The target is the flagellar protein FliS from Nostoc.

Target sequence: MNDFTQTFLLRQEAQANLDNLVSNLQTIQTLLQEGQSPTIENIIKESIYLIEKIMPNLAFDNALKLTYLVRFLVNCLLDLETISSDTDKINQTIQEITIWHDTVITIFQSN

Starting binder: MRRRRVEDLLKFVRIFLRIVRRLIERYPKDGDNDEDVEEILEELQEMPEEDLEEYPKRIKELEEQ

This is the structural model for those sequences.
């Protein structure tokens, strides 16, 4: 495997991690509507792991945005039972996830 | 059962705090007109200390449920 092939494969892995993060944020929104708490918890955890893997490859300003996304996801994880039992909190969380989803997509486009 | 869940949640709080520390270490300290960035970084630096008190309390509440 030559250097060009290895560089291409590393970029594909980074893109796949970003694609998975976007997909996970959408899935969390859907599952909040459906009320499937154990599955939501696992997807939040996976999203935090994905951000930790993506973070070193980002410019400082974009890494800062994803740091606040991690804070948001950790707080969702800790508060998940309370959020899932309150329709107003579900709707508020979905709105916040929509903003984060758009933010992550914008990070993709600037690279 | 609850002990394992609490340990899982602590793991993710520690991941967040590790990410904050790494971000602060990357901050370019010689830039001009970075008062807004300094305010944000100061908030993040102070958050780990308050999070150490807040997160244990929140996790302790979950443990007692």
């Amino acid at each position: 495997m030559n250097d060009f092939t290895q560089t291409f494969l590393l970029r594909q892995e980074a893109q796949a991690n970003l694609d998975n993060l976007v997909s996970n944020l959408q899935t969390i929104q859907t599952l909040l509507q459906e009320g499937q708490s154990p599955t939501i918890e696992n997807i939040i955890k996976e999203s935090i792991y994905l951000i930790e893997k993506i973070m070193p490859n980002l410019a400082f300003d974009n890494a800062l945005k994803l740091t606040y996304l991690v804070r948001f996801l950790v707080n969702c994880l800790l508060d998940l039972e309370t959020i899932s039992s309150d329709t107003d909190k579900i709707n508020q969380t979905i709105q916040e996830i929509t903003i984060w989803h758009d933010t992550v997509i914008t990070i993709f486009q600037s690279n | 059962m609850r002990r394992r869940r609490v340990e899982d949640l602590l793991k993710f709080v520690r991941i967040f705090l590790r990410i904050v520390r790494r971000l602060i270490e990357r901050y370019p300290k010689d830039g001009d007109n970075d008062e807004d960035v300094e305010e944000i970084l100061e908030e993040l630096q102070e958050m780990p200390e308050e999070d150490l008190e807040e997160y244990p309390k929140r996790i302790k509440e979950l443990e007692e449920q």

Every structure and binding outcome here comes from computation, and none has been measured.

## Trial 1: Ile15 and Val20

The starting design, the first parent, receives p.Ile15Met and p.Val20Arg in its first helix. Ile15 rests against target Tyr49, while Val20 only grazes target Thr67. As for this pair, the binder ends up with far worse predicted binding. No reliable pose emerges, perhaps because a long, charged arginine fits poorly where valine sat.

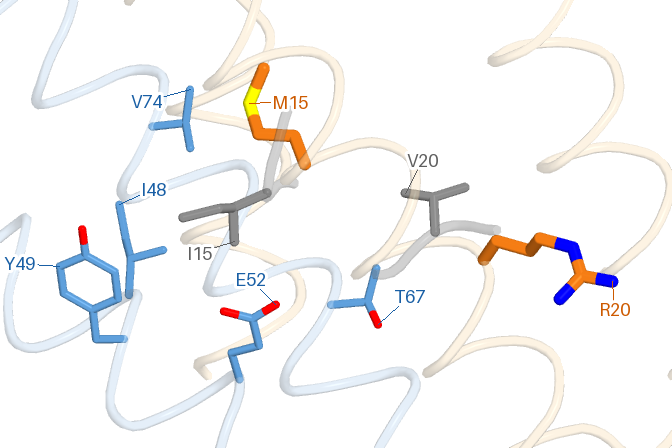
Changes p.Ile15Met and p.Val20Arg on the parent's pose near target Tyr49 and Thr67, with old side chains gray, new ones orange and target residues blue. These views use one predicted model apiece and draw its polar contacts as dashes; a bond that most other predictions lack is treated as absent in the text.

## Trial 2: Ile15 and Asn33

Here p.Ile15Ala shortens the side chain facing target Tyr49, and p.Asn33Gly alters a loop residue with no lasting target contact. Swapping these in is expected to leave a much weaker binder. Its placement is uncertain, but alanine probably covers too little of the tyrosine ring, and glycine may loosen the loop.

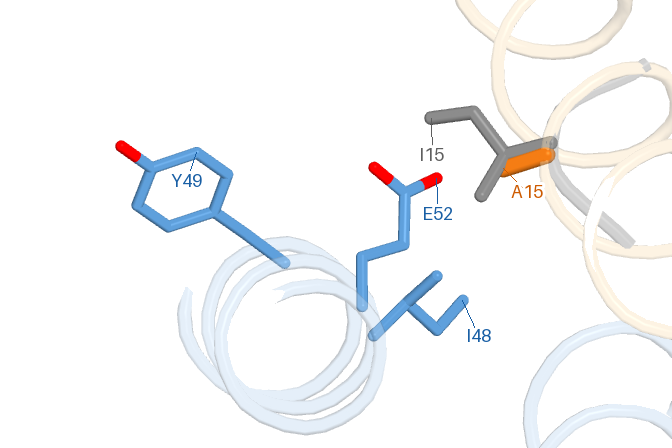
Change p.Ile15Ala near target Ile48, Tyr49 and Glu52.

## Trial 3: Leu23 and Arg26

The changes are p.Leu23Met and p.Arg26Val. Leu23 nestles among target Phe60, Ala63, Leu64 and Thr67, while Arg26 hydrogen-bonds to the backbone of target Met55 and Leu58. Following these changes, the complex shows severely impaired predicted binding. It has no dependable pose. Valine's side chain cannot donate hydrogen bonds, which may explain the loss.

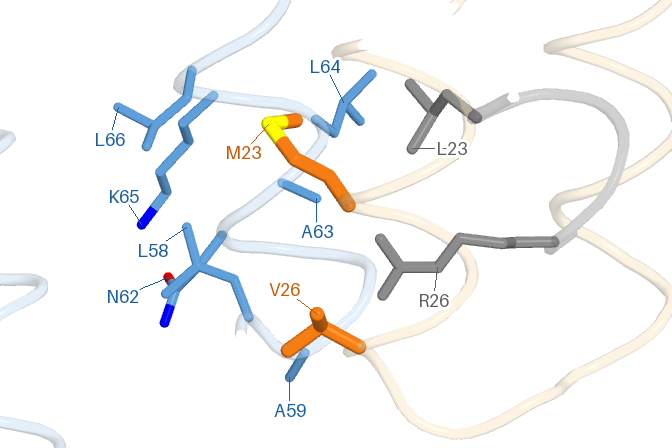
Changes p.Leu23Met and p.Arg26Val on the parent's pose near target Leu58, Ala63 and Leu64.

## Trial 4: Leu23 and Leu41

With p.Leu23Tyr and p.Leu41Phe, rings replace two leucines that touch target Phe60, one from each binder helix. The binder bearing them is predicted to stick far worse than the parent. It finds no convincing position, possibly because the rings crowd this hydrophobic patch.

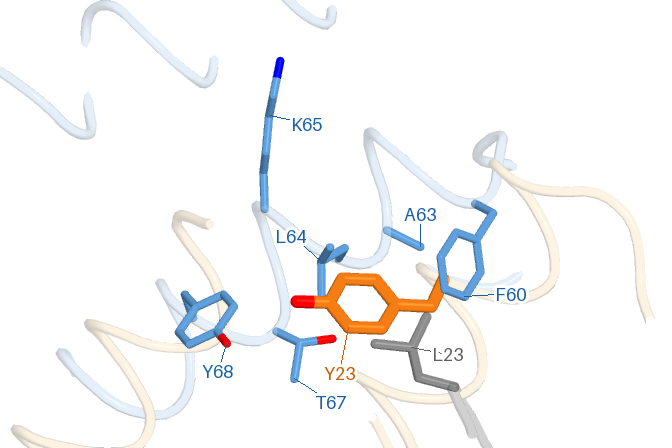
Change p.Leu23Tyr on the parent's pose near target Phe60, Leu64 and Thr67.

## Trial 5: Leu23 and Tyr55

Next, p.Leu23Trp accompanies p.Tyr55Leu. Leu23 faces the target's Phe60 patch, while Tyr55, in the second helix, lies against target Val74 and Leu78 and hydrogen-bonds to Asn75. Computed binding ends up far worse. The pose is unresolved; tryptophan may be too bulky, and leucine may cover less surface than the ring it replaces.

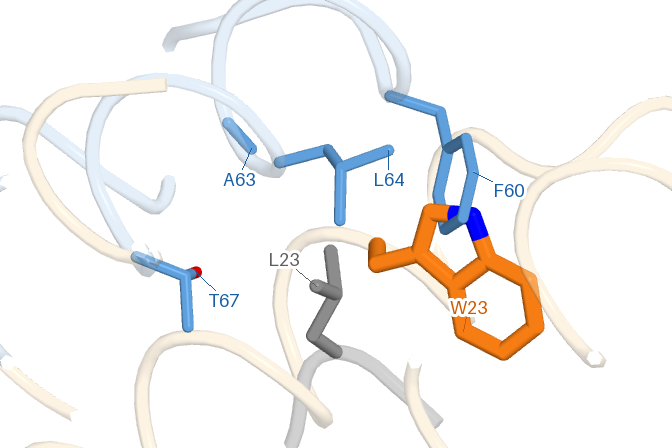
Change p.Leu23Trp on the parent's pose near target Phe60, Ala63 and Leu64.

## Trial 6: Asp8 and Arg18

Changes p.Asp8Tyr and p.Arg18Asp affect two salt bridges from the first helix, Asp8 to target Lys45 and Arg18 to target Glu52. Swapping them in leaves a much weaker predicted binder. No trustworthy pose results, plausibly because tyrosine lacks the negative charge and aspartate repels Glu52.

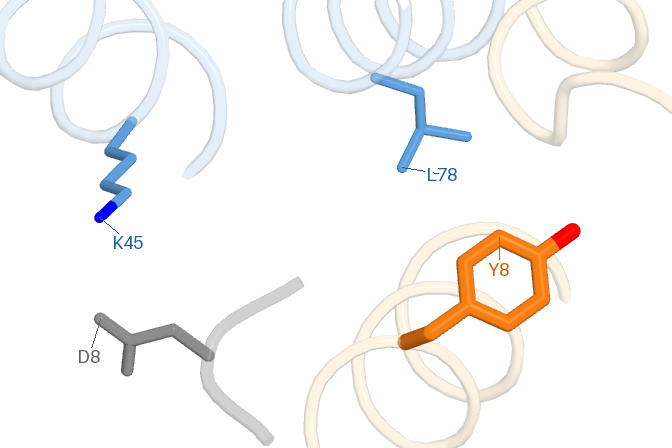
Change p.Asp8Tyr on the parent's pose near target Lys45 and Leu78.

## Trial 7: Leu44 and Ile59

The second helix receives p.Leu44Lys and p.Ile59Val. Leu44 leans on target Tyr68, and Ile59 just brushes target Leu78. Following these changes, modelled binding is essentially unchanged, and the parent stays.

Lys44 still meets Tyr68, presumably through its hydrocarbon stem, while Val59 makes no steady contact. Binder Ile40 trades target Tyr68 for Asp61, and binder Leu41 leaves target Phe60, so this region seems to tolerate some rearrangement.

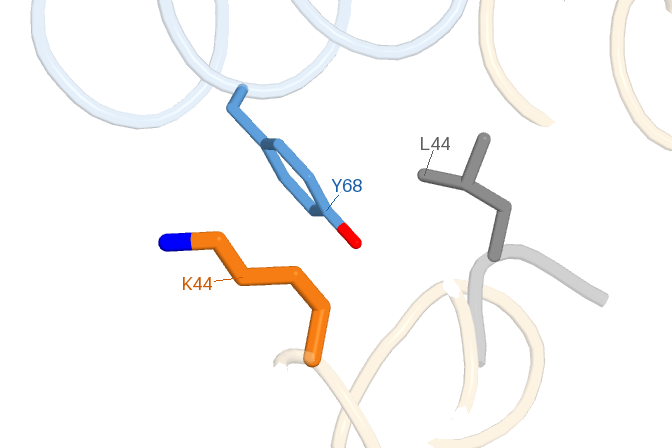
Change p.Leu44Lys beside target Tyr68, with the old binder overlaid on the new pose.

## Trial 8: Asp8 and Leu62

This trial combines p.Asp8Asn with p.Leu62Ile. Asp8 pairs with target Lys45, and Leu62 lightly touches target Leu78. The binder bearing both is expected to hold far less well than the parent. Its position cannot be pinned down. Asparagine keeps aspartate's shape without its charge, suggesting that the charge matters, though isoleucine could also contribute.

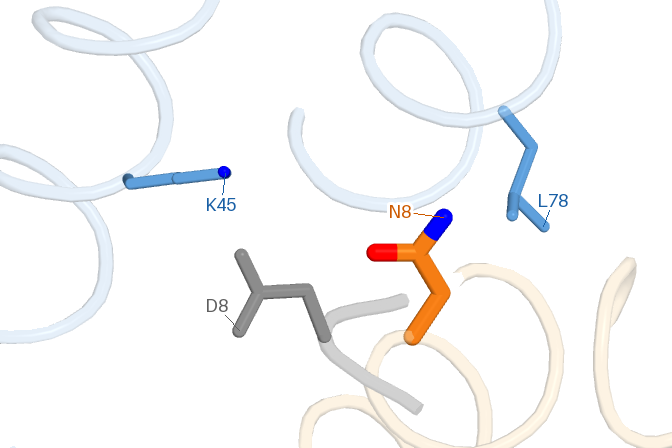
Change p.Asp8Asn on the parent's pose near target Lys45 and Leu78.

## Trial 9: Leu23 and Arg58

Now p.Leu23Tyr, facing target Phe60, comes with p.Arg58Lys. Arg58, in the second helix, hydrogen-bonds to target Asn75, lies along Leu78 and forms a salt bridge with Asp79. As for this combination, predicted binding ends up far worse. There is no reliable pose. Tyrosine may again crowd its site, and lysine offers fewer hydrogen-bonding options than arginine.

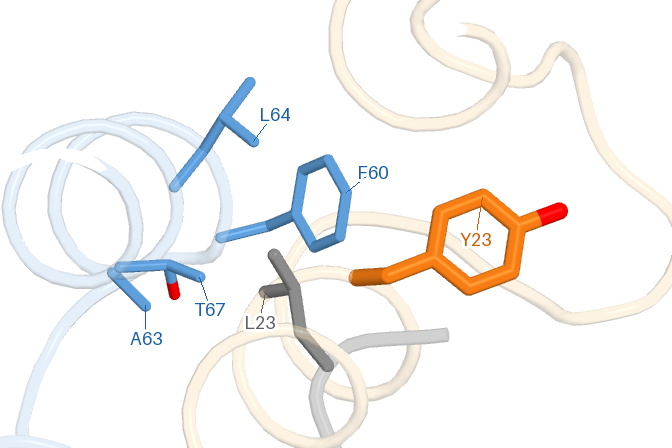
Change p.Leu23Tyr on the parent's pose near target Phe60, Ala63 and Thr67.

## Trial 10: Asp8 and Leu23

Changes p.Asp8Gly and p.Leu23Gln replace the partners of target Lys45 and the Phe60 patch. Swapping them in gives a much weaker binder in the prediction. Placement is again uncertain. Glycine forfeits the salt bridge and tends to destabilize helices, while polar glutamine probably suits the greasy patch poorly.

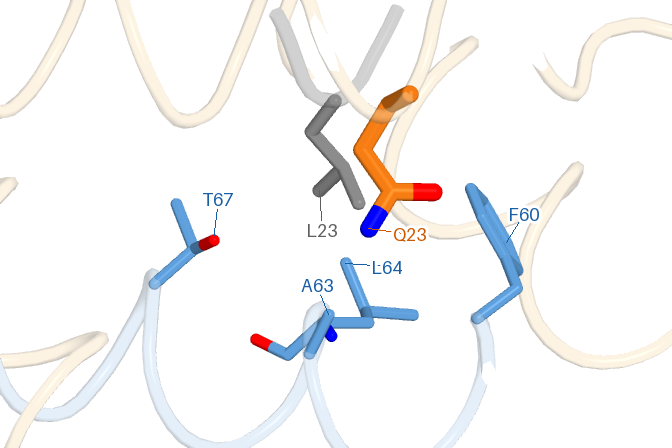
Change p.Leu23Gln on the parent's pose near target Phe60, Ala63 and Leu64.

## Trial 11: Lys11 and Ile19

The first helix receives p.Lys11Gln and p.Ile19Arg. Lys11 lies against and hydrogen-bonds to target Tyr49, while Ile19 fits among target Glu52, Thr67 and Val70. Following these changes, computed binding is sharply impaired. No credible pose appears. Although arginine could pair with Glu52, partly burying its charge may cost more than it gains.

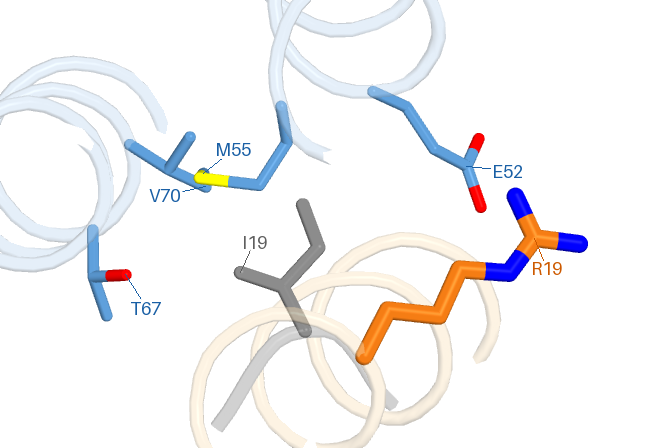
Change p.Ile19Arg on the parent's pose near target Glu52, Thr67 and Val70.

## Trial 12: Phe16 and Tyr27

The changes are p.Phe16Tyr and p.Tyr27Leu. Phe16, in the first helix, contacts target Val70 and Arg71, and Tyr27, in the loop, touches target Phe60. The binder bearing them is predicted to stick better than the parent, and it becomes the new parent.

Both new residues keep the same partners. Binder Arg26 and Ile40 now reach target Phe60, and binder Glu43 hydrogen-bonds to target Tyr68. Meanwhile, Leu23 loses target Thr67, and Ile40 loses target Leu64 and Tyr68. The smaller leucine may let its neighbours close around Phe60, but neither change is tested alone.

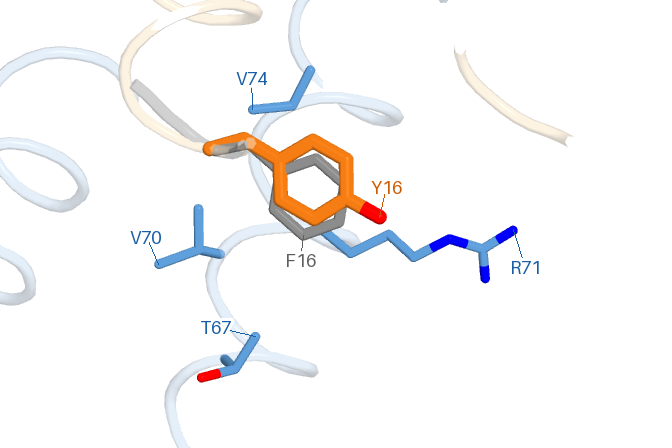
Change p.Phe16Tyr near target Val70, Arg71 and Val74.

## Trial 13: Asp51 and Arg58

The second helix takes p.Asp51Tyr and p.Arg58Lys. In this parent, Asp51 forms a salt bridge with target Arg71, and Arg58 engages target Asn75, Leu78 and Asp79. As for these changes, the binder ends up with worse modelled binding, and both are dropped.

Tyr51 contacts target Leu78 instead of Arg71, Lys58 holds nothing steadily, and the hydrogen bond from binder Glu43 to target Tyr68 disappears. One new hydrophobic contact probably cannot repay the lost salt bridges and hydrogen bonds.

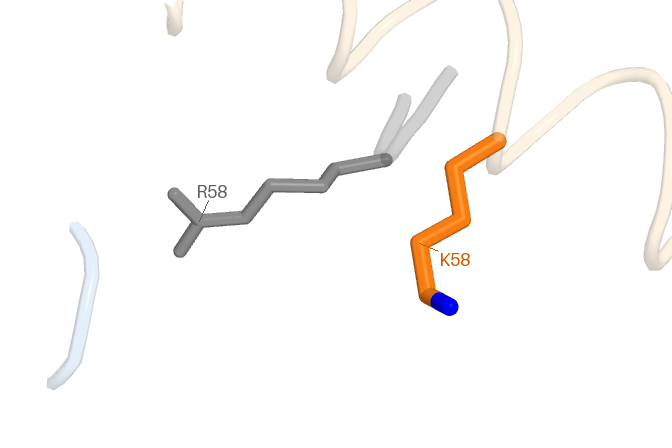
Change p.Arg58Lys, with the old binder overlaid on the new pose.

## Trial 14: Tyr55 and Lys60

This trial pairs p.Tyr55Phe with p.Lys60Arg in the second helix. Tyr55 covers target Val74, Asn75 and Leu78 and hydrogen-bonds to Asn75, whereas Lys60 has no stable target contact. Swapping them in leaves a stronger predicted binder, which becomes the parent.

Phe55 keeps the packing without the hydrogen bond, so the hydroxyl appears dispensable. Arg60 stays off the target, and binder Asp8 comes near the like-charged target Glu41. These contacts do not explain the gain.

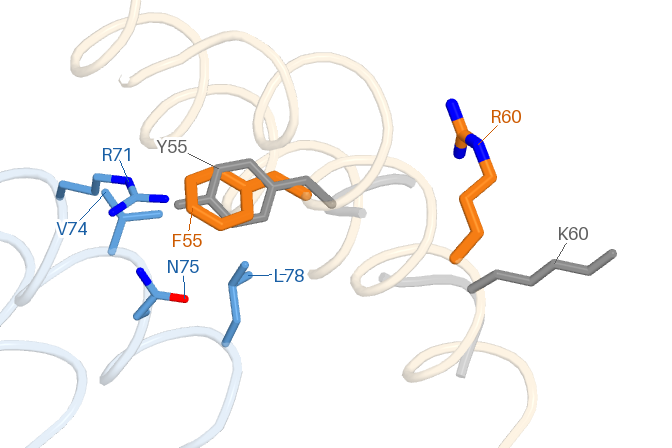
Changes p.Tyr55Phe and p.Lys60Arg, with target Val74, Asn75 and Leu78.

## Trial 15: Arg5 and Glu54

The changes are p.Arg5Tyr and p.Glu54Lys. Arg5, early in the first helix, forms salt bridges with target Glu41 and Glu81, while Glu54 makes no consistent target contact. Following them, the complex shows greatly impaired predicted binding. Its pose is unreliable, perhaps because tyrosine leaves both glutamates without their positive partner.

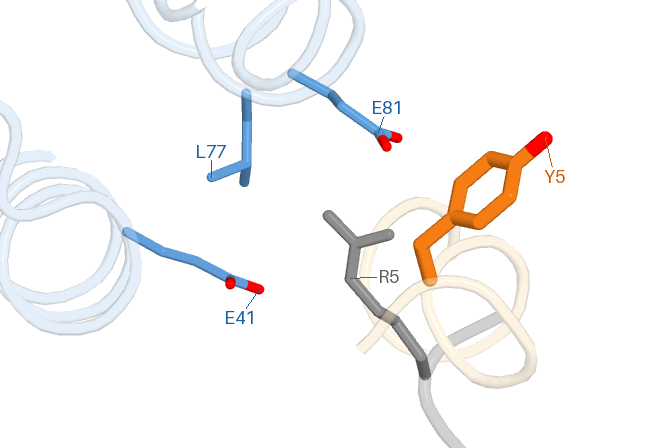
Change p.Arg5Tyr near target Glu41, Leu77 and Glu81.

## Trial 16: Val13 and Arg18

Here p.Val13Leu joins p.Arg18Leu. Val13 skims target Val74, and Arg18 pairs with target Glu52. The binder bearing both is expected to stick far worse than the parent. It settles into no clear pose. Like aspartate earlier, leucine removes the positive charge facing Glu52, a likely though unproven cause.

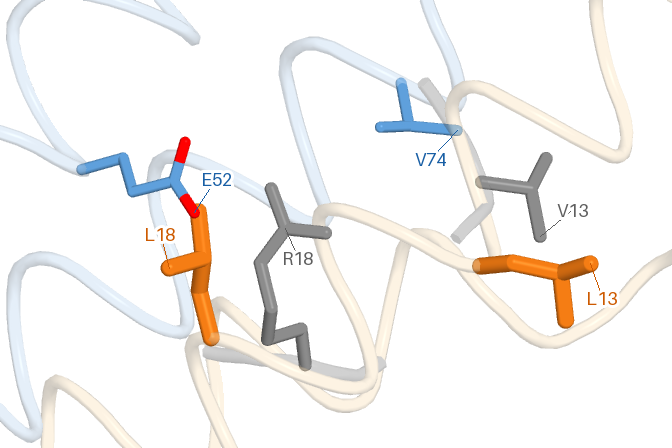
Changes p.Val13Leu and p.Arg18Leu on the parent's pose near target Glu52 and Val74.

## What the predictions favor

The best design comes from trial 14 and carries p.Phe16Tyr, p.Tyr27Leu, p.Tyr55Phe and p.Lys60Arg. Its interface is modelled with confidence, and its predicted binding is far better than the starting design's.

Final binder: MRRRRVEDLLKFVRIYLRIVRRLIERLPKDGDNDEDVEEILEELQEMPEEDLEEFPKRIRELEEQ

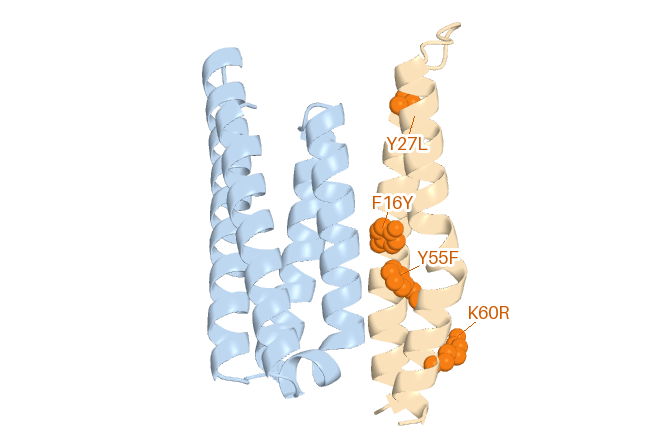
The final complex, with the target pale blue, the binder pale orange and changed side chains as orange spheres.

Because changes always come in pairs, preferences at single positions remain inferences. The predictions favor a hydrophobic face on the binder's first helix: Leu9 and Phe12 against target Leu77, Ile15 against Tyr49, and Ile19 and Tyr16 against Val70. Leucines at binder positions 23 and 27 suit target Phe60, and a phenyl ring at 55 suits target Val74 and Leu78.

Around this face, they favor complementary charges: binder Arg5 for target Glu41 and Glu81, Asp8 for Lys45, Arg18 and Arg22 for Glu52, Asp51 for Arg71, and Arg58 for Asp79. Binder Arg26 adds hydrogen bonds to the target backbone.

The models argue against removing these charges, substituting lysine for Arg58, placing arginine at 19 or 20, or replacing Ile15 or Leu23, where every variant tried has far worse predicted binding.